A binder for this site on an acyl-CoA thioesterase from unclassified Oscillospiraceae faced two kinds of chemistry at once. The target's strands exposed nonpolar side chains and a tyrosine, while the borders offered charged groups, polar side chains and loop backbone. Covering nonpolar surface is generally favorable, but polar groups that lose their water need new partners at the right distance and angle.

Target sequence: MTIEELLGIKEGEGGLHNFLGVHEVRIGNDGSVAVDMKITKDLLNPRGMVHGGTISALCDIAIGCFHATKGEEAVALSSELHFFKPGLDGSTLTATVYERKKGHTICTFLIEVRDDNGRHVADGMYTTYKSQNSDNK

Starting minibinder, 83 residues: SRAIREFKRGALRALRRAARLIHAFVADGSLSLDEVDRRSDREAGKAKRVFIKLFKRAFGNDVSDDEIGAMFDRLLLRVLASM

Predicted structure:
Amino acid sequence: MTIEELLGIKEGEGGLHNFLGVHEVRIGNDGSVAVDMKITKDLLNPRGMVHGGTISALCDIAIGCFHATKGEEAVALSSELHFFKPGLDGSTLTATVYERKKGHTICTFLIEVRDDNGRHVADGMYTTYKSQNSDNK
Amino acid sequence: SRAIREFKRGALRALRRAARLIHAFVADGSLSLDEVDRRSDREAGKAKRVFIKLFKRAFGNDVSDDEIGAMFDRLLLRVLASM
Repeated sequence: MTIEELLGIKEGEGGLHNFLGVHEVRIGNDGSVAVDMKITKDLLNPRGMVHGGTISALCDIAIGCFHATKGEEAVALSSELHFFKPGLDGSTLTATVYERKKGHTICTFLIEVRDDNGRHVADGMYTTYKSQNSDNK
Repeated sequence: SRAIREFKRGALRALRRAARLIHAFVADGSLSLDEVDRRSDREAGKAKRVFIKLFKRAFGNDVSDDEIGAMFDRLLLRVLASM
């Protein structure tokens, strides 16, 4: 499914996911949620690698998608990411979210970023506050 | 009038207090994840009850507790995001 379908938004309404070219949301059999970002030259730092901040943005989108697949609204309260290998032009990065702890209000996740050659680009953890009424406004 | 201003002030205090505590629990490296969740849930619940009480004092009882609670939940999410 697409992020637009998941959130009920139209193409061209903007958003960080649209700027980064992140549109497809995949739900794994294990309940994980994955999103993909094709790396283009616009995303590179001067050394030809994707900025760590861009990878962080991809992860944040993935976390939001996880909550959205559950009909939940949430905000990230903290995150910690570690970077192991570069994101290179022409490859696709996949951020996969695994639920670590589902609390009543506080949720924690493991996140992993791999490229399309299986390289482990980054991983980390997110902590979110989940709204109690799943209200969309 | 003054009742509405007192509601807005009291509601903001309750929201900010809960948000500060929740951020603090998440940042406290000595708390287990279960404890962070329990304390955050408790403080959000306390603030919601205060918010509902203040709302009813200012605006009467025409809006259900569930609807007022949903207002609180949306506002708390915004306050947490802004910190």

Nothing was measured in a laboratory: every structure was computed, and every effect was judged from the predicted interface.

Initially, binder I22 and V26 in helix 1, with L76, L77, L80 and A81 in helix 3, covered the surface around target V75, L77, T127 and Y129. Helix 2 followed the target from K101 to T108, with binder D37 hydrogen-bonding to the backbone there. Each mutant was made from the baseline, the best design so far, and its mutations were carried forward only if it improved on that design.

With S40Y+D41I+A70K+L80Y, predicted affinity fell sharply. Binder S40 had rested against target I106, D41 had hydrogen-bonded to target H104 and T105, and L80 had covered target L77 and Y129, while A70 lay at the fringe. The mutant could not be placed reliably. Crowding by the tyrosines was plausible, but no single mutation could be blamed.

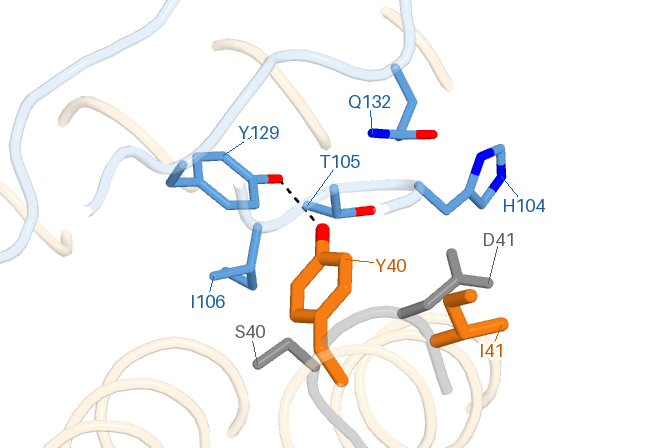
Binder D41I and S40Y near target H104, T105 and I106, with old side chains in gray, new ones in orange and target residues in blue. The close-ups each come from a single predicted structure, whose polar contacts are dashed; the text goes by what most predictions agree on, which may be fewer bonds.

A70R left predicted binding essentially unchanged. In helix 3, the alanine had only grazed target N133 and D135, whereas arginine reached far enough to lie against N133. That added contact at the rim apparently offered little, and the starting design remained the baseline.

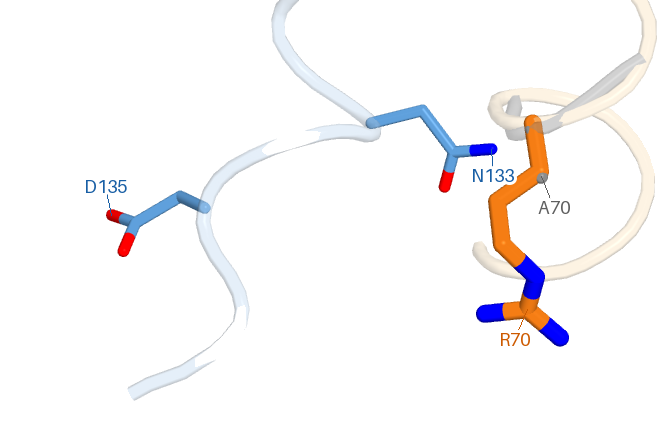
Binder A70R beside target N133 and D135.

Predicted affinity decreased with L76Y. Both leucine and tyrosine at this helix 3 position leaned on target Y129. Elsewhere, binder L80 gained contact with target V75, and binder V26 lost target L77. The larger ring may have shifted how the helices sat on the strands.

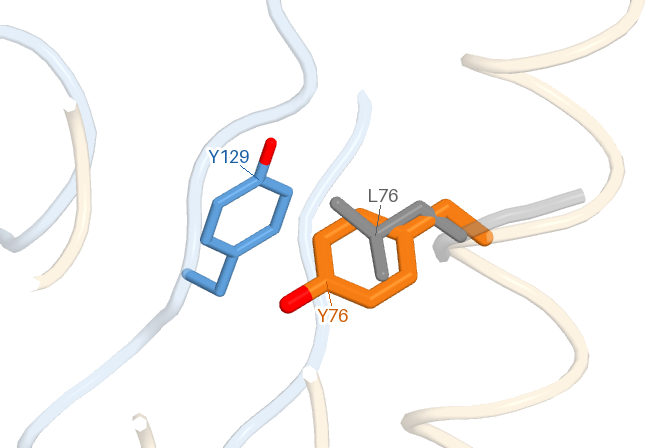
Binder L76Y beside target Y129.

L76A made no appreciable difference to predicted affinity. Alanine scarcely reached target Y129, and binder V26 and L33 lost contact with target L77 and T108, respectively. Binder D41 gained a hydrogen bond to target T105 as D37 lost one. The leucine's packing therefore seemed dispensable, but with nothing gained, L76 stayed.

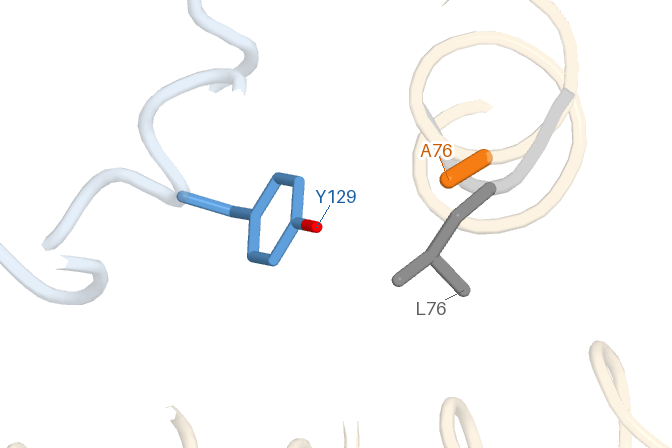
Binder L76A beside target Y129.

D41T improved predicted binding. The aspartate in helix 2 had hydrogen-bonded to target H104 and, through its backbone, to T105. Threonine stayed against both residues and hydrogen-bonded to T105. A compact, neutral hydroxyl group probably suited this loop because it costs less to remove from water than a carboxylate. This mutant became the baseline.

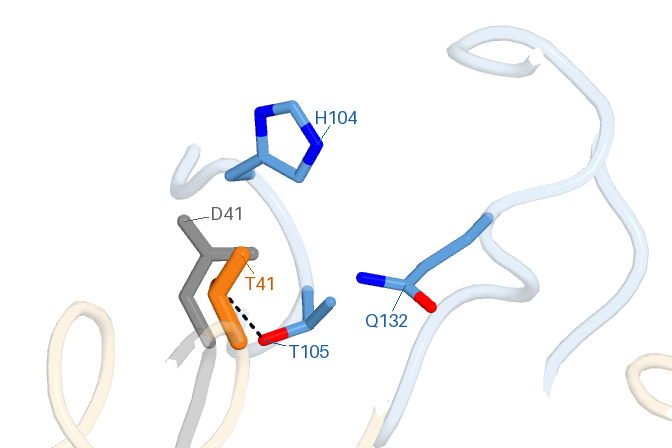
Binder D41T with target H104, T105 and Q132.

Predicted affinity rose with L33E. Leucine in helix 2 had lain against target K101 and T108, and glutamate preserved those contacts while adding a salt bridge to target R100. Its methylene groups could apparently stand in for leucine while its charged tip complemented this basic patch. E33 joined T41 in the baseline.

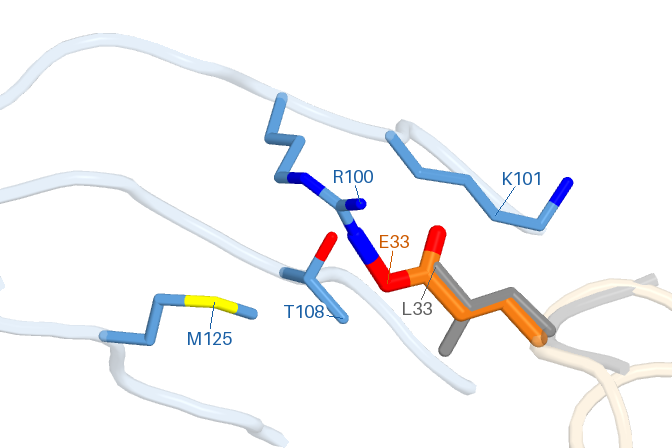
Binder L33E with target R100, K101 and T108.

The combination A44T+A70K+M71K+D73N increased predicted affinity. In helix 2, T44 hydrogen-bonded to target Y129, which alanine had hardly reached. In helix 3, K70 made new contact with target N133, including a hydrogen bond from the binder backbone. N73 kept the aspartate's contact with target Q132 and also bonded to N133, while position 71 had no persistent partner before or after.

Hydrogen bonds also appeared from binder S40 to target T105 and from binder K48 to target Q132. The broader polar network was a likely source of the gain, although the contributions could not be separated. All four mutations entered the baseline.

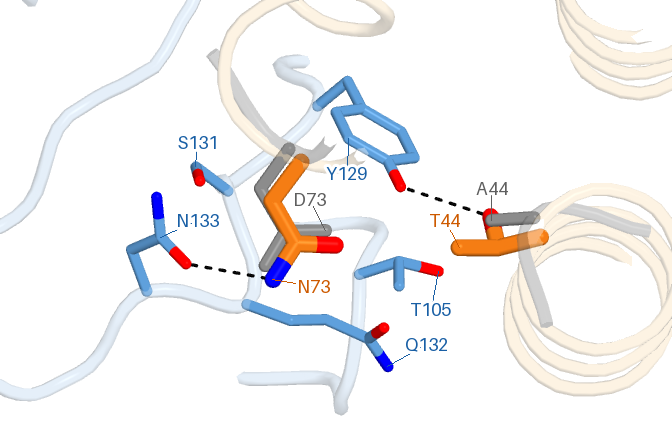
Binder D73N and A44T with target Y129, Q132 and N133.

D37E greatly reduced predicted binding. The helix 2 aspartate had hydrogen-bonded to the backbone of target H104, T105 and I106. Glutamate kept those bonds but no longer nestled against target K101 and I106. Binder E33 also lost target T108, and the hydrogen bonds from binder S40 and K48 disappeared. With the charge conserved, the likely problem was length: accommodating an extra methylene may have displaced the neighboring contacts.

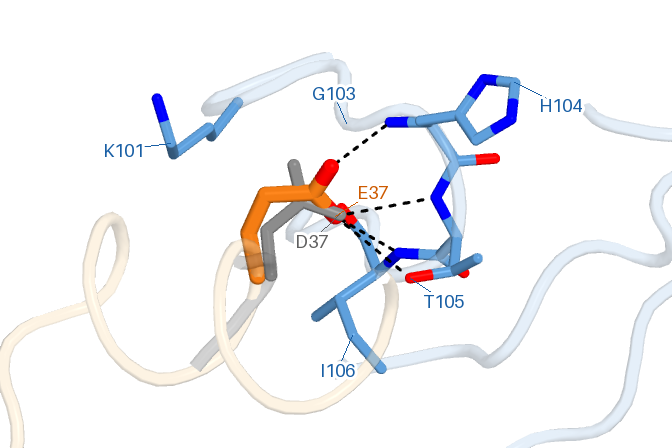
Binder D37E with target K101, G103, H104, T105 and I106.

Predicted affinity fell steeply for E33P+S40P+R74E+L77V. In the baseline, binder E33 paired with target R100, S40 bonded to target T105, and L77 sat among target V75, Y129 and their neighbors. Binder R74 only brushed target N133. No dependable arrangement emerged for the mutant. Proline lacks the amide hydrogen used in helical bonding, so damage to helix 2 was a reasonable but unproven explanation.

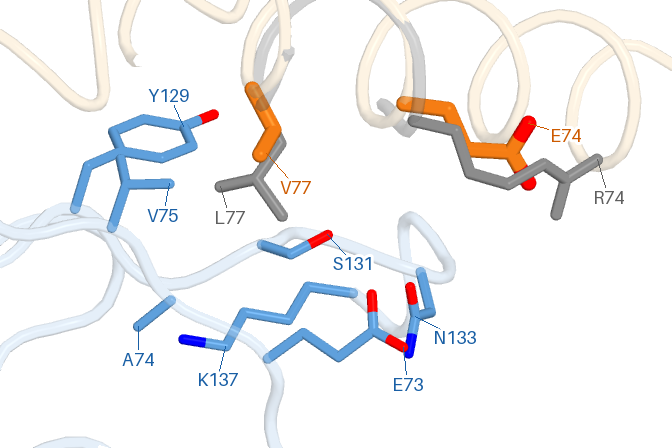
Binder L77V and R74E near target E73, V75, Y129 and N133.

On its own, the binder mutation L77F lowered predicted affinity. Phenylalanine in helix 3 touched the same target residues as leucine: E73, A74, V75, Y129 and S131. However, binder V26 traded target L77 for I106, and binder D37 and S40 lost hydrogen bonds to target T105. The ring seemed to fit locally at the expense of alignment elsewhere.

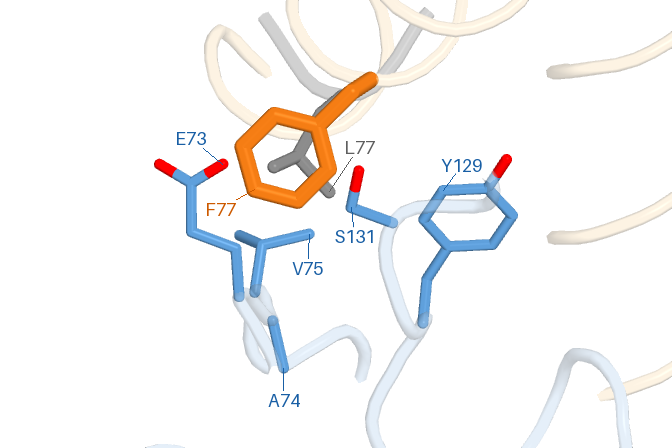
Binder L77F with target E73, A74, V75, Y129 and S131.

D34Y+S40Y+K70N+A81S brought a large decrease in predicted affinity. Binder D34 had formed a salt bridge with target K101, S40 had fitted against target T105 and I106, K70 had engaged target N133, and A81 had touched target V75. The mutant's placement was too uncertain to read new contacts. Both mutants containing S40Y fared badly, suggesting limited room there, though neither isolated it.

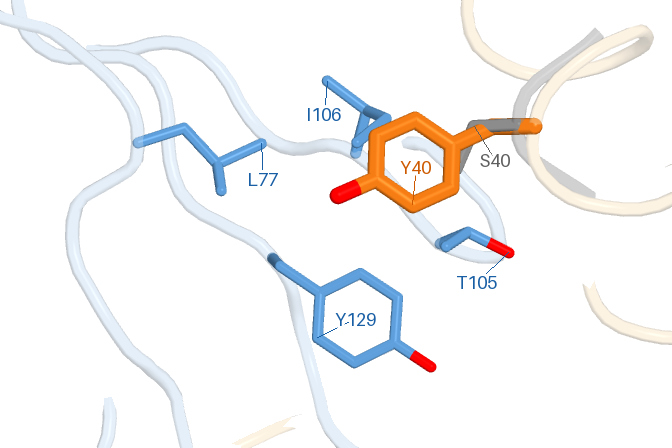
Binder S40Y near target L77, T105, I106 and Y129.

Predicted binding was reduced by L21K+T41Y+T44S+K70A. Y41 retained target H104 and reached Q132, but gave up threonine's bonds to T105. S44 bonded to target Q132 instead of Y129. A70 kept only the backbone bond to target N133, and position 21 in helix 1 stayed off the interface. Binder D37 gained a bond to target H104, but both it and S40 lost bonds to T105. A looser hold on that threonine may have contributed to the combined effect.

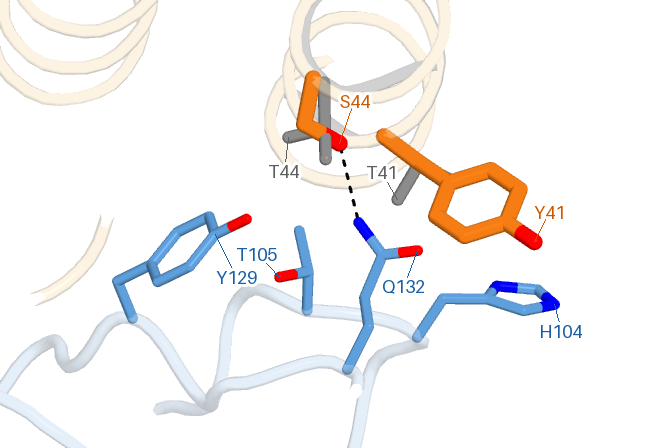
Binder T41Y and T44S with target H104, T105, Y129 and Q132.

E33Q caused predicted affinity to fall. Glutamine remained against target K101 and T108 and added hydrogen bonds to T108 and the I106 backbone, but the salt bridge to target R100 was gone. Binder S40 and the T41 backbone also lost bonds to target T105. Since glutamate outperformed both leucine and the similarly shaped glutamine, its negative charge was probably what mattered.

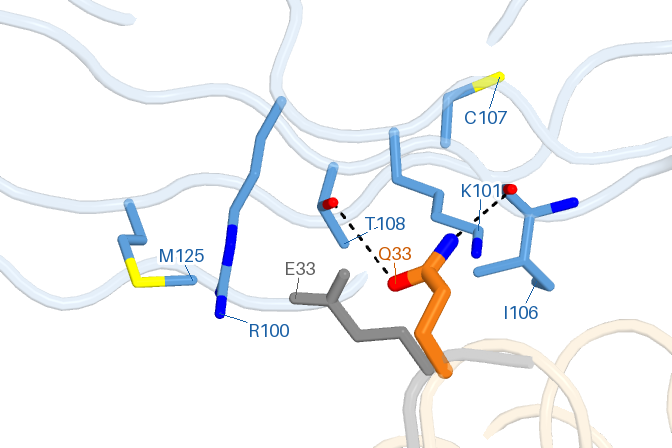
Binder E33Q with target R100, K101, I106 and T108.

For D37V+N73R+L77F+A81S, predicted binding was severely reduced. Valine could not reproduce the bonds from binder D37 to the target backbone, and the other mutations altered helix 3 where it had met target N133, Y129 and V75. No trustworthy complex was obtained. Removing D37 was a plausible cause, although L77F had already been unfavorable alone.

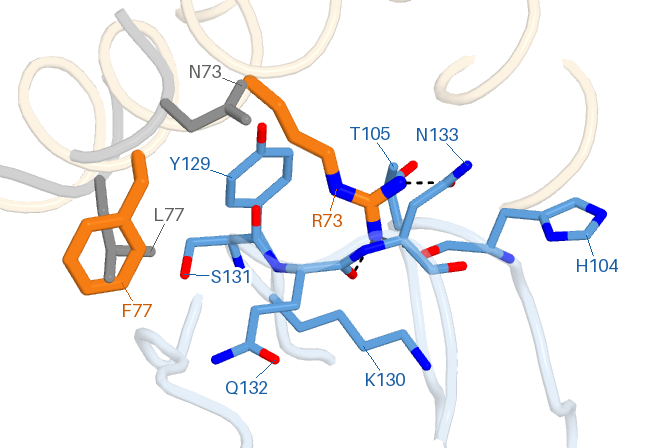
Binder L77F and N73R near target Y129, S131, Q132 and N133.

Predicted affinity dropped markedly with E33L+S40G+L77F+L80Q. L33 lacked the salt bridge to target R100, and G40 lost serine's bond to target T105 and most of its contact with I106. F77 kept leucine's partners, while Q80 held target Y129 but let go of target L77. Binder V26 also left that leucine as binder H23 met it. Polar and nonpolar losses probably accumulated.

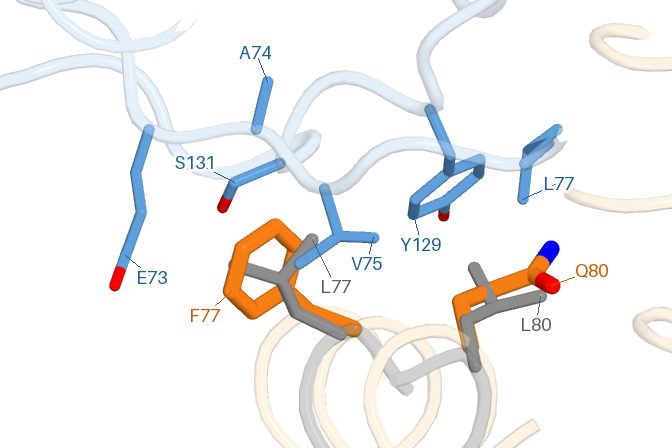
Binder L77F and L80Q with target V75, L77 and Y129.

K48H decreased predicted affinity. Lysine had stretched from helix 2 to hydrogen-bond with target Q132, whereas the shorter histidine found no lasting partner. Binder K70 and N73 also lost their bonds to target N133, although binder L80 gained target V75. Lysine's reach may have helped position the target loop for helix 3.

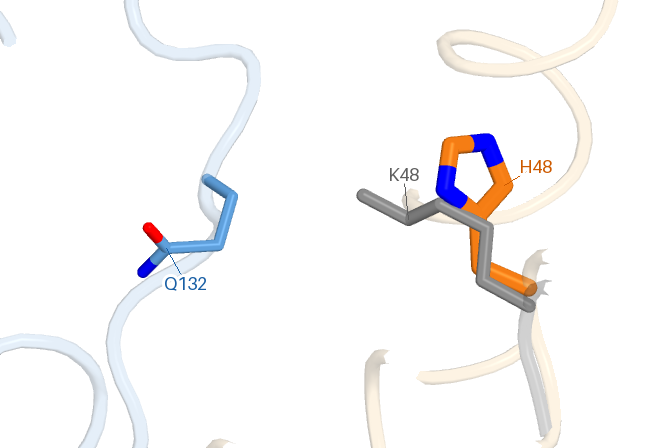
Binder K48H near target Q132.

With I22A+V26K+E33K+T41D, predicted affinity fell far below the baseline. Binder I22 had covered target Y129, and V26 had covered target L77 and T127. The mutations shrank the former and charged the latter, put a positive residue where E33 had paired with target R100, and undid D41T. Any of these could have hurt, and without a reliable pose their effects remained unresolved.

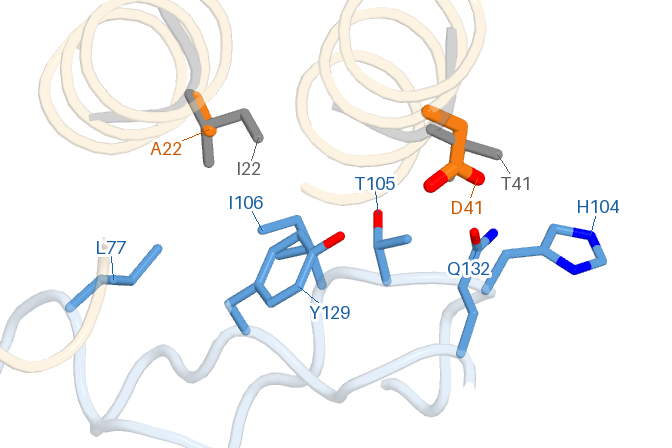
Binder T41D and I22A, laid onto the earlier design's pose, near target H104, T105 and Y129.

L76H reduced predicted binding. Histidine kept leucine's contact with target Y129 and added a hydrogen bond to it, and binder N73 gained a bond to the target Q132 backbone. Meanwhile, binder K48 lost its bond to Q132, and binder D37 and K70 no longer rested against target K101 and N133, respectively. As alanine had been tolerated and tyrosine had not, this position seemed to accommodate rings poorly.

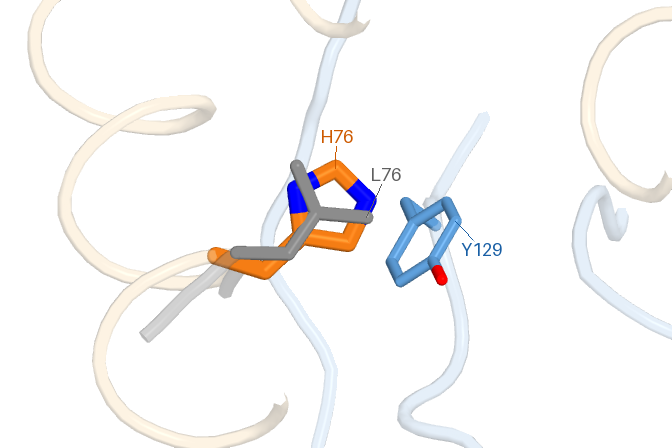
Binder L76H beside target Y129.

The best design overall carried L33E+D41T+A44T+A70K+M71K+D73N. Its predicted affinity was far above that of the starting design, and its interface was modelled with confidence.

Final sequence: SRAIREFKRGALRALRRAARLIHAFVADGSLSEDEVDRRSTRETGKAKRVFIKLFKRAFGNDVSDDEIGKKFNRLLLRVLASM

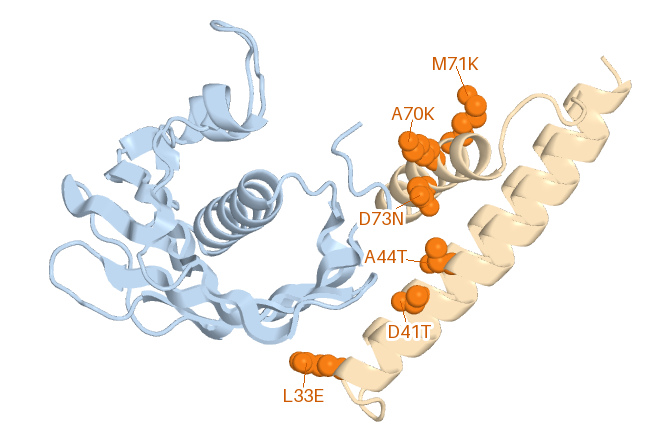
The whole final complex, with the target in pale blue, the binder in pale orange and side chains that differ from the start as orange spheres.

Taken together, the predictions favored a binder that covered the strands with aliphatic side chains and met their borders with closely fitted polar ones. Binder I22, V26, L77, L80 and A81 supplied the nonpolar cover over target V75, L77, T127 and Y129. Of these binder positions, only 77 was varied alone, and it preferred leucine to phenylalanine. Neighboring position 76 accepted leucine or alanine.

Along helix 2, the favored residues were glutamate at 33 for target R100, the short aspartate at 37 for the target backbone from H104 to I106, and threonine at 41 for target T105. The best design also retained D34 opposite target K101 and a small serine at 40. Binder K48 supplied the reach to target Q132, while T44, K70 and N73, supported only as part of a group, engaged target Y129, Q132 and N133.

The predictions argued against rings at binder positions 76 and 77, a longer acid at 37, loss of the negative charge at 33 and histidine at 48. Less directly, they disfavored bulk at 40 and prolines in helix 2. A new hydrogen bond was not enough by itself, and the favored mutants added polar contacts while leaving the surrounding interface intact.